Mutating a minibinder against a phosphopantetheine-binding protein

The target was a phosphopantetheine-binding protein from Actinomycetes, possibly a single domain of it.

Target sequence: MAQNTEIGENTTSSTSSPDIGARVRDVVGSLVPGGRREVETGDQLTDLGFDSLGTLELAMALETEFDLGEVPEGQAVEMATVGDIEKLVSSLIGPTAAPGPQ

Starting binder, 88 residues: SEIEEIKKEIEELIEMVKRFKKRFRRRYPDVADDEFFNKLLKKIKRKMKSSSTSEELRKVKEEAKEELLERLRKILKRIRERRRRRKQ

Predicted complex (target, then binder):
């Protein structure tokens, strides 16, 4: 639903491609306890209401959204902020997709 | 009221169990444990119905959360171990 961005070229050309961060925030927002809401990179997961189960569900949703094949051991549960999740997902997509220097 | 708040929290937990069941069934059908999820849902609903105090409802919620978390950790460990074996 990216059509009808009726704003001028300066704005439209800047926002034409969603990034990994925006997709992560969308997944997080869809799983906020109490109902979907918009979230920001700096938001703390506990302030949004995530507990151990909610965080685990989020990890599985992210694995599905980004088709992650492998999650580093011991890192799935203790993510503190939305930004921490963005960094984790970016690292999993980037390094594992390209053989060579990391 | 406190009882109504806890009941809402338990209903949210029920929906979460349903979401986990759906995700495993769709993404990891070979490790999906539909029987566990179905039994847990039935247990939660039965215990809610037989509970009359906020303390009893809180216990239903906490015990169900713990049981769910334990099973999820086992399933996820199995998935990770299967991924490692495929790399041999």
């Amino acid at each position: 639903m990216a059509q009808n961005t009726e704003i001028g070229e300066n704005t439209t050309s800047s926002t034409s491609s969603p990034d990994i961060g925006a997709r992560v925030r969308d997944v997080v927002g869809s799983l906020v306890p109490g109902g979907r809401r918009e979230v920001e990179t700096g938001d703390q997961l506990t302030d949004l209401g995530f507990d151990s189960l909610g965080t685990l569900e989020l990890a599985m949703a992210l694995e599905t959204e980004f088709d992650l094949g492998e999650v580093p051991e011991g890192q799935a549960v203790e993510m503190a902020t939305v930004g921490d999740i963005e960094k984790l997902v970016s690292s999993l997509i980037g390094p594992t997709a390209a053989p060579g220097p990391q | 009221s406190e009882i109504e708040e806890i009941k809402k929290e338990i209903e949210e937990l029920i929906e979460m169990v349903k979401r986990f069941k759906k995700r495993f069934r769709r993404r990891y059908p070979d490790v999906a444990d539909d029987e566990f999820f179905n039994k847990l849902l039935k247990k939660i609903k039965r215990k809610m119905k037989s509970s009359s105090t906020s303390e009893e409802l809180r216990k239903v919620k906490e015990e169900a959360k713990e049981e769910l978390l334990e099973r999820l950790r086992k399933i996820l460990k199995r998935i990770r171990e299967r991924r490692r074996r495929r790399k041999q």

Every structure here was a computer model, and every binding outcome a prediction drawn from such models, not a measurement.

The first mutant was K77R, in the binder's third helix, where the lysine had no steady contact with the target. The sequence containing K77R was predicted to bind more tightly and became the parent. The arginine made no steady contact either, so the reason was unclear, although neighboring L76 now reached the target's E73.

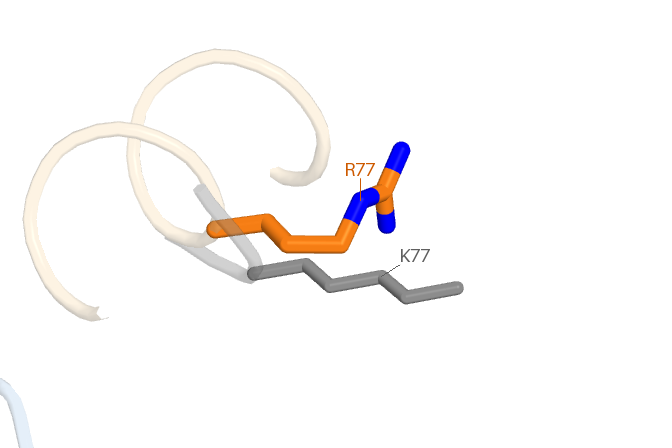
K77R, with no target residue close enough to draw; close-ups show old side chains in gray, new ones in orange and target residues in blue. Throughout, dashed lines are the polar contacts of just the one model drawn; the discussion ignores those that don't recur across predictions.

Next came M16F+R23N+F24M, in the first helix. M16 had rested on the target's L53, and F24 on its M60. R23 had lain across the target's M60 and A61 and formed a salt bridge with E57. Honestly, this mutant looked like a big step backward in predicted binding. The pose shifted: F16 met the target's L53 and E57, N23 hydrogen-bonded to E57, and M24 only grazed M60. The binder's R27 also lost its salt bridges to the target's E63 and D67, which probably contributed.

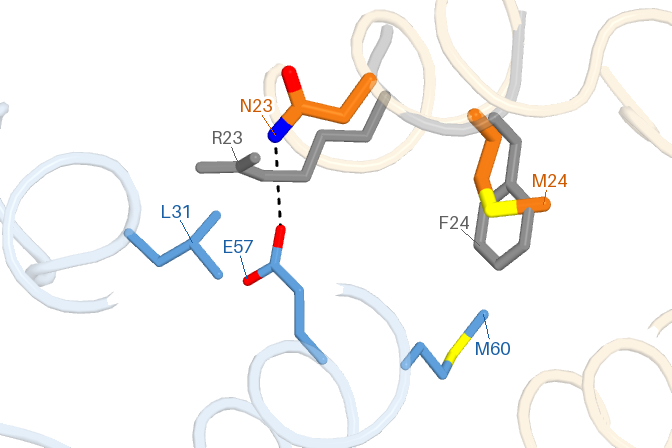
R23N and F24M near target L31, E57 and M60, with the old binder laid onto the new pose.

R19K+F24Q+R80Y changed both contacting helices. R19 had formed a salt bridge with the target's E57, and R80 with its E73, while F24 touched M60. The expected effect on affinity was strongly detrimental. No reliable pose emerged, leaving no contacts to read. Removing a positive charge and putting a polar glutamine beside the target's methionine were both plausible costs.

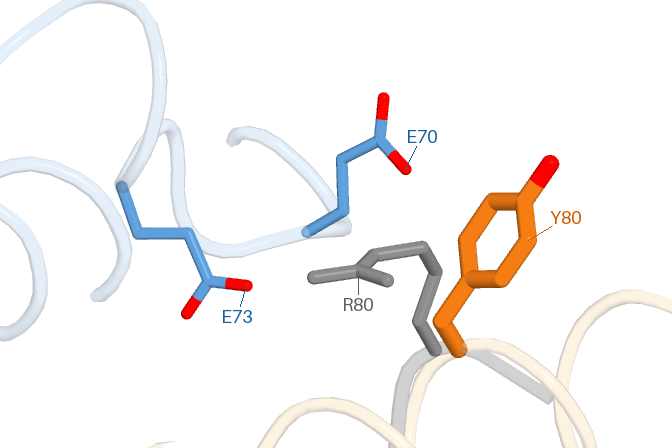
R80Y near target E70 and E73, with the mutant laid onto the parent's pose.

In L13A+M16Y+R83Q, the old L13 had brushed the target's L53 and M16 had sat against it. R83, late in the third helix, had hydrogen-bonded to the backbone of the target's G69. For the modeled complex, this was a sharply affinity-reducing change. Again the binder's placement was uncertain. A tyrosine may have been too bulky beside the target's L53, but the three mutations could not be separated.

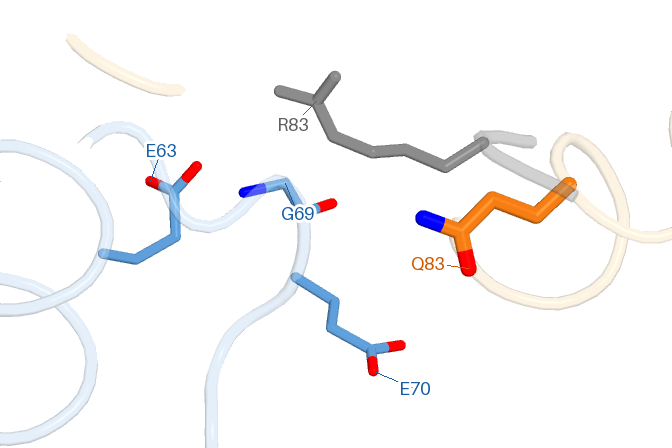
R83Q near target E63, G69 and E70, with the mutant laid onto the parent's pose.

F20I+F24L replaced two aromatic rings in the first helix. F20 had touched the target's L56, E57 and M60, and F24 its M60. Judged against the parent, the predicted hold on the target was firmer, and both mutations were carried forward. I20 touched only the target's E57, while L24 kept M60. The binder's R27 and Y28 gained contact with the target's D67 and E63, respectively. Smaller hydrophobic side chains may have let this end of the helix settle closer.

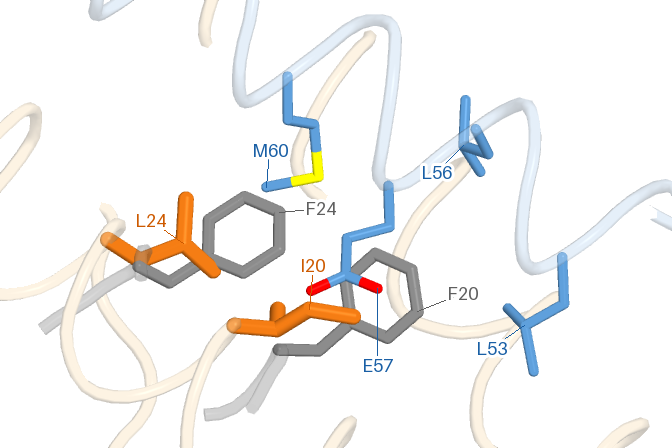
F20I and F24L near target L53, L56, E57 and M60.

M16S+R23Y altered the methionine on the target's L53 and the arginine that lay over its M60 and A61, now with a hydrogen bond to T64. In the presence of this pair, predicted binding appeared diminished. S16 left the target's L53 to hydrogen-bond with E57. Y23 touched the target's M60 and V71 and hydrogen-bonded to E63, while the binder's L24 came off M60. The new polar bonds apparently did not repay the lost hydrophobic contact.

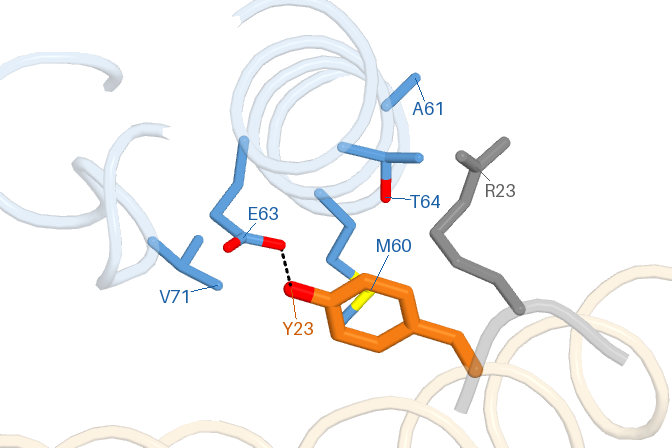
R23Y near target M60, A61, E63, T64 and V71.

R23Y+R27K changed the same arginine over the target's M60 and A61, along with R27, which had salt bridges to the target's E63 and D67. The sequence containing both was predicted to bind much more loosely. Y23 stayed on the target's M60 and A61, but K27 merely touched T64. Lysine keeps the charge yet lacks arginine's broad guanidinium group, which can span neighboring carboxylates, and that may have mattered here.

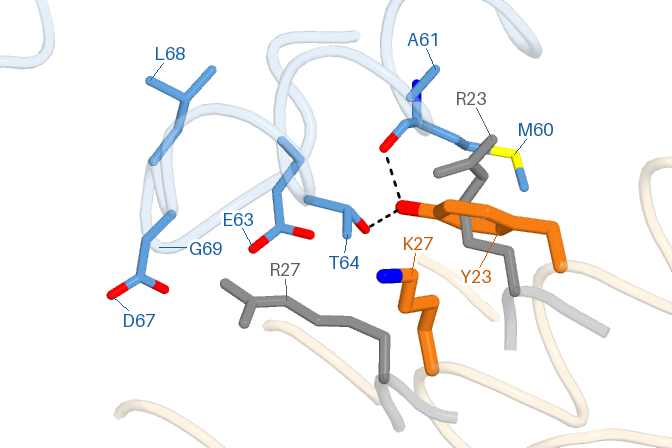
R27K and R23Y near target M60, A61, E63, T64, D67, L68 and G69.

Then came L24F+R27K+L72A. L24 had touched the target's M60, R27 had bridged E63 and D67, and L72, in the third helix, had leaned on the target's L56. Honestly, the prediction made this mutant look like a major setback. F24 still reached the target's M60, but K27 had no steady partner and A72 scarcely reached L56. Losing salt bridges and hydrophobic bulk together was a likely cause.

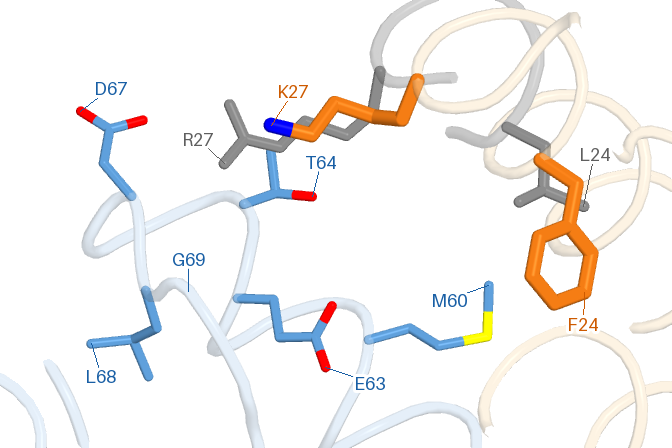
R27K and L24F near target M60, E63, T64, D67, L68 and G69.

E12D+L72H+L76F involved a glutamate that had skimmed the target's G34 and two leucines on its L56, with L76 also touching V71. The computed effect on affinity was heavily detrimental. The binder took a different pose, with D12 just reaching the target's L53, H72 hydrogen-bonding around M60, E63 and T64, and F76 against E63, T64 and D67. A polar ring and a bulky one probably suited the patch around the target's L56 poorly.

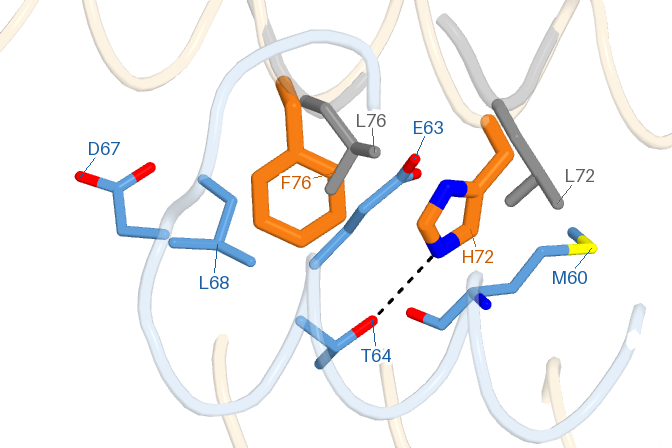
L76F and L72H near target M60, E63, T64, D67 and L68, with the old binder laid onto the new pose.

E5L+R73L+K87A replaced three charged binder residues, none in steady contact with the target. In the modeled complex, this was an affinity-enhancing change, and the mutant became the parent. L5 and A87 stayed off the target, but L73 settled against its L56 as L76 left that residue. The binder's I20 also gained the target's M60. Extending the hydrophobic face with L73 was the most visible explanation, though no mutant tested it alone.

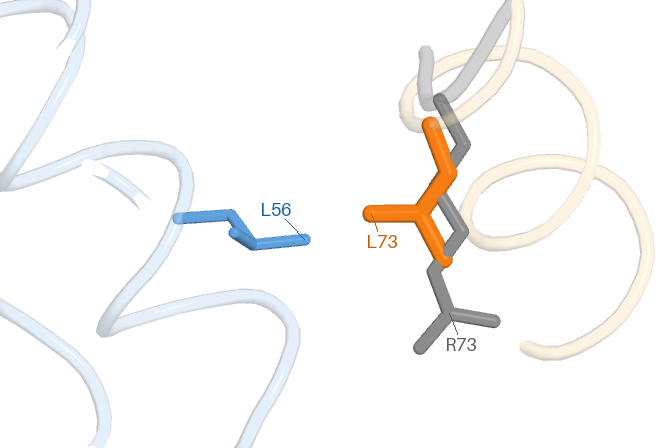
R73L beside target L56.

R23Y was then tried by itself, replacing the arginine over the target's M60 and A61. Judged against the new parent, its predicted grip was looser. Y23 touched the target's M60 and V71 and hydrogen-bonded to E63, but gave up A61. The binder's R19, I20 and L24 lost contact with the target's L31, E57 and M60, respectively. A rigid ring seemed to fit this row less well than a flexible arginine, which also complements an acidic surface.

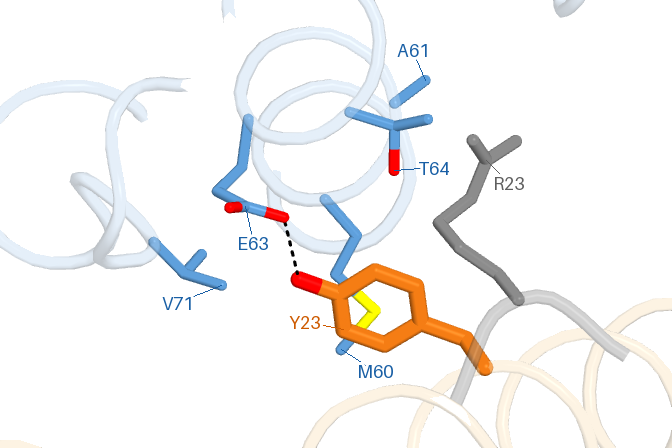
R23Y on its own near target M60, A61, E63, T64 and V71.

R27K+L72A+R83A touched three parts of the interface. R27 had paired with the target's E63 and D67, L72 had covered L56 and M60, and R83 had bonded to the G69 backbone and formed a salt bridge with E70. With these mutations present, modeled binding appeared greatly diminished. K27 touched only the target's T64, A72 only L56, and A83 only G69. The shorter side chains presumably gave up too much charge pairing and hydrophobic contact at once.

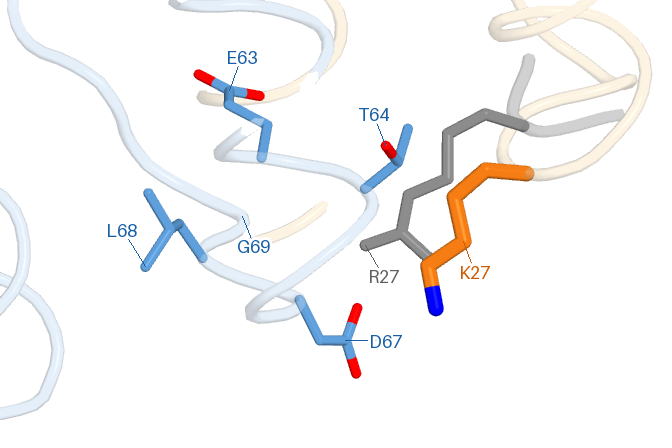
R27K near target E63, T64, D67, L68 and G69.

K18D+R23Y combined a first-helix lysine that had no steady target contact with the arginine over the target's M60 and A61. This sequence was predicted to bind far more loosely. D18 stayed clear of the target, Y23 again bonded to its E63, and the binder's Y28 lost its own hydrogen bond there. The drop exceeded that of R23Y alone, perhaps because reversing a charge weakened attraction to the acidic target.

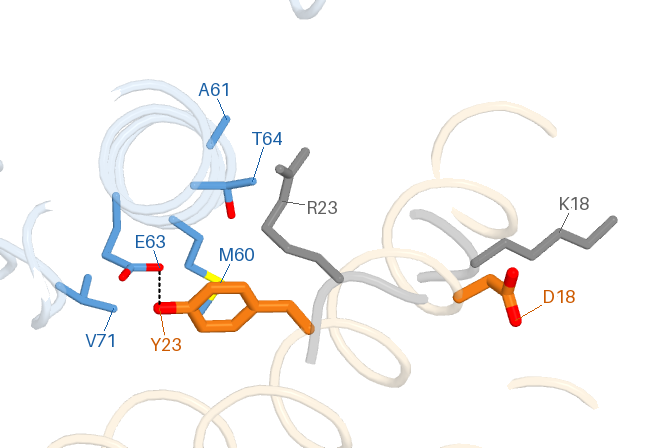
R23Y and K18D, with target M60, A61, E63, T64 and V71.

In E11D+L24F+R27K, E11 had no steady partner, L24 had touched the target's M60, and R27 had bridged its E63 and D67. Honestly, this looked like a long step backward in predicted affinity. D11 remained out of contact, F24 kept the target's M60, and K27 paired with D67 alone. The binder's L76 also slipped off the target's V71 and E73. Lysine again seemed an incomplete substitute, although the restored ring at position 24 may have shared the blame.

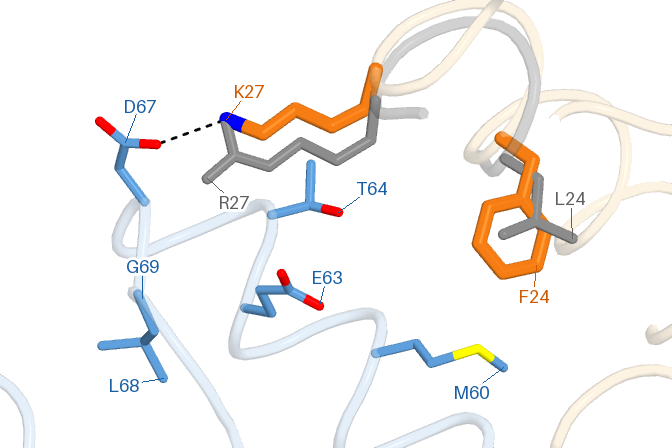
R27K and L24F alongside target M60, E63, T64, D67, L68 and G69.

M16F changed only the methionine resting on the target's L53. The predicted effect on affinity was severely detrimental. The model offered no trustworthy pose, so the reason had to be inferred: a rigid ring may not fit where a slender, flexible chain did. That agreed with the earlier mutants carrying phenylalanine or tyrosine here.

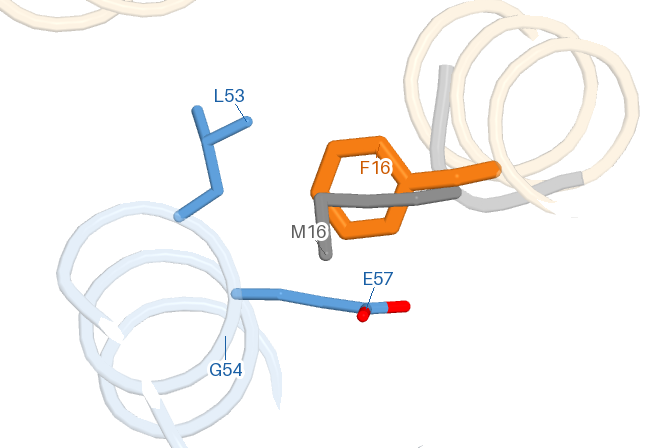
M16F near target L53, G54 and E57.

R86A removed an arginine near the binder's C-terminus that had no steady target contact. For the modeled complex, this was an essentially affinity-neutral change, and the parent was kept. A86 made no steady contact either, suggesting that the position contributed little to the interface.

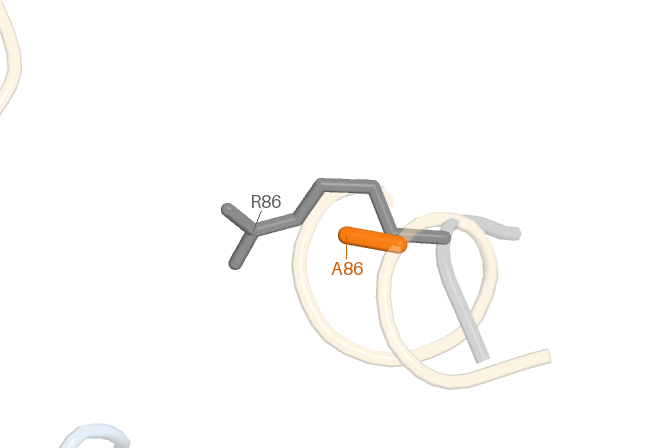
R86A, with no target residue near enough to be drawn.

M16S+R23Y returned on the current parent, where M16 touched the target's L53 and R23 its M60 and A61. Judged against that parent, the predicted hold was much looser. S16 again traded the target's L53 for a hydrogen bond to E57, Y23 bonded to E63, and the binder's L24 and L76 both lost the target's M60. Since R23Y alone had cost less, the serine probably added to the damage by uncovering a hydrophobic spot.

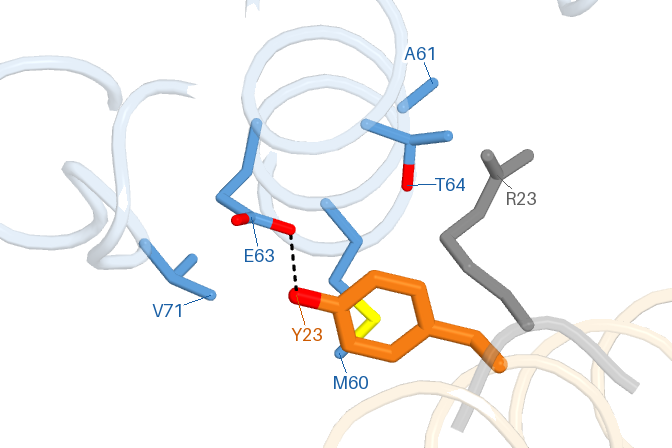
R23Y, from the M16S+R23Y mutant, near target M60, A61, E63, T64 and V71.

The best design overall carried E5L+F20I+F24L+R73L+K77R+K87A. It had a confidently modeled interface and was predicted to bind far better than the starting binder.

Final sequence: SEIELIKKEIEELIEMVKRIKKRLRRRYPDVADDEFFNKLLKKIKRKMKSSSTSEELRKVKEEAKEELLERLLKILRRIRERRRRRAQ

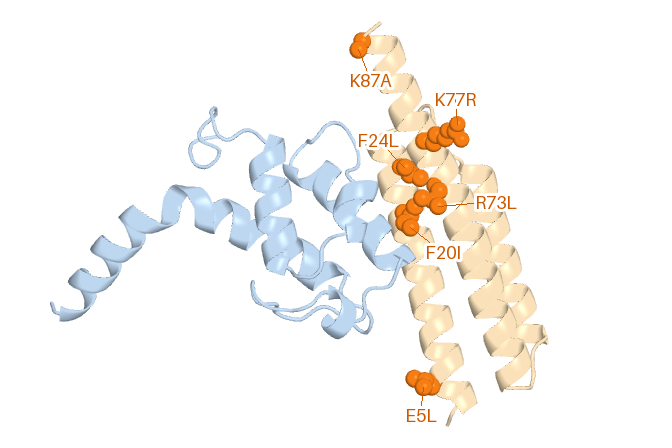
The final complex, with the target in pale blue, the binder in pale orange and side chains that differ from the start as orange spheres.

The predictions favored aliphatic side chains over the target's L53, L56 and M60. The binder's M16, L68 and L69 covered L53, its L72 and L73 covered L56, and its I20, L24, L72 and L76 gathered around M60. At the acidic rim they favored arginines: binder R19 with target E57, R27 with E63 and D67, R80 with E73, and R83 with E70 and the G69 backbone. Binder R23 lay over the target's M60 and A61, while Y28 bonded to E63 and K65 paired with D51.

The clearest things to avoid were phenylalanine at binder position 16 and tyrosine at 23, each unfavorable alone. Serine at 16, lysine at 27 and alanine or histidine at 72 were also disfavored, though only tested alongside other mutations. In these models, the target preferred a center of leucine-like side chains without added bulk, bordered by long, positively charged ones.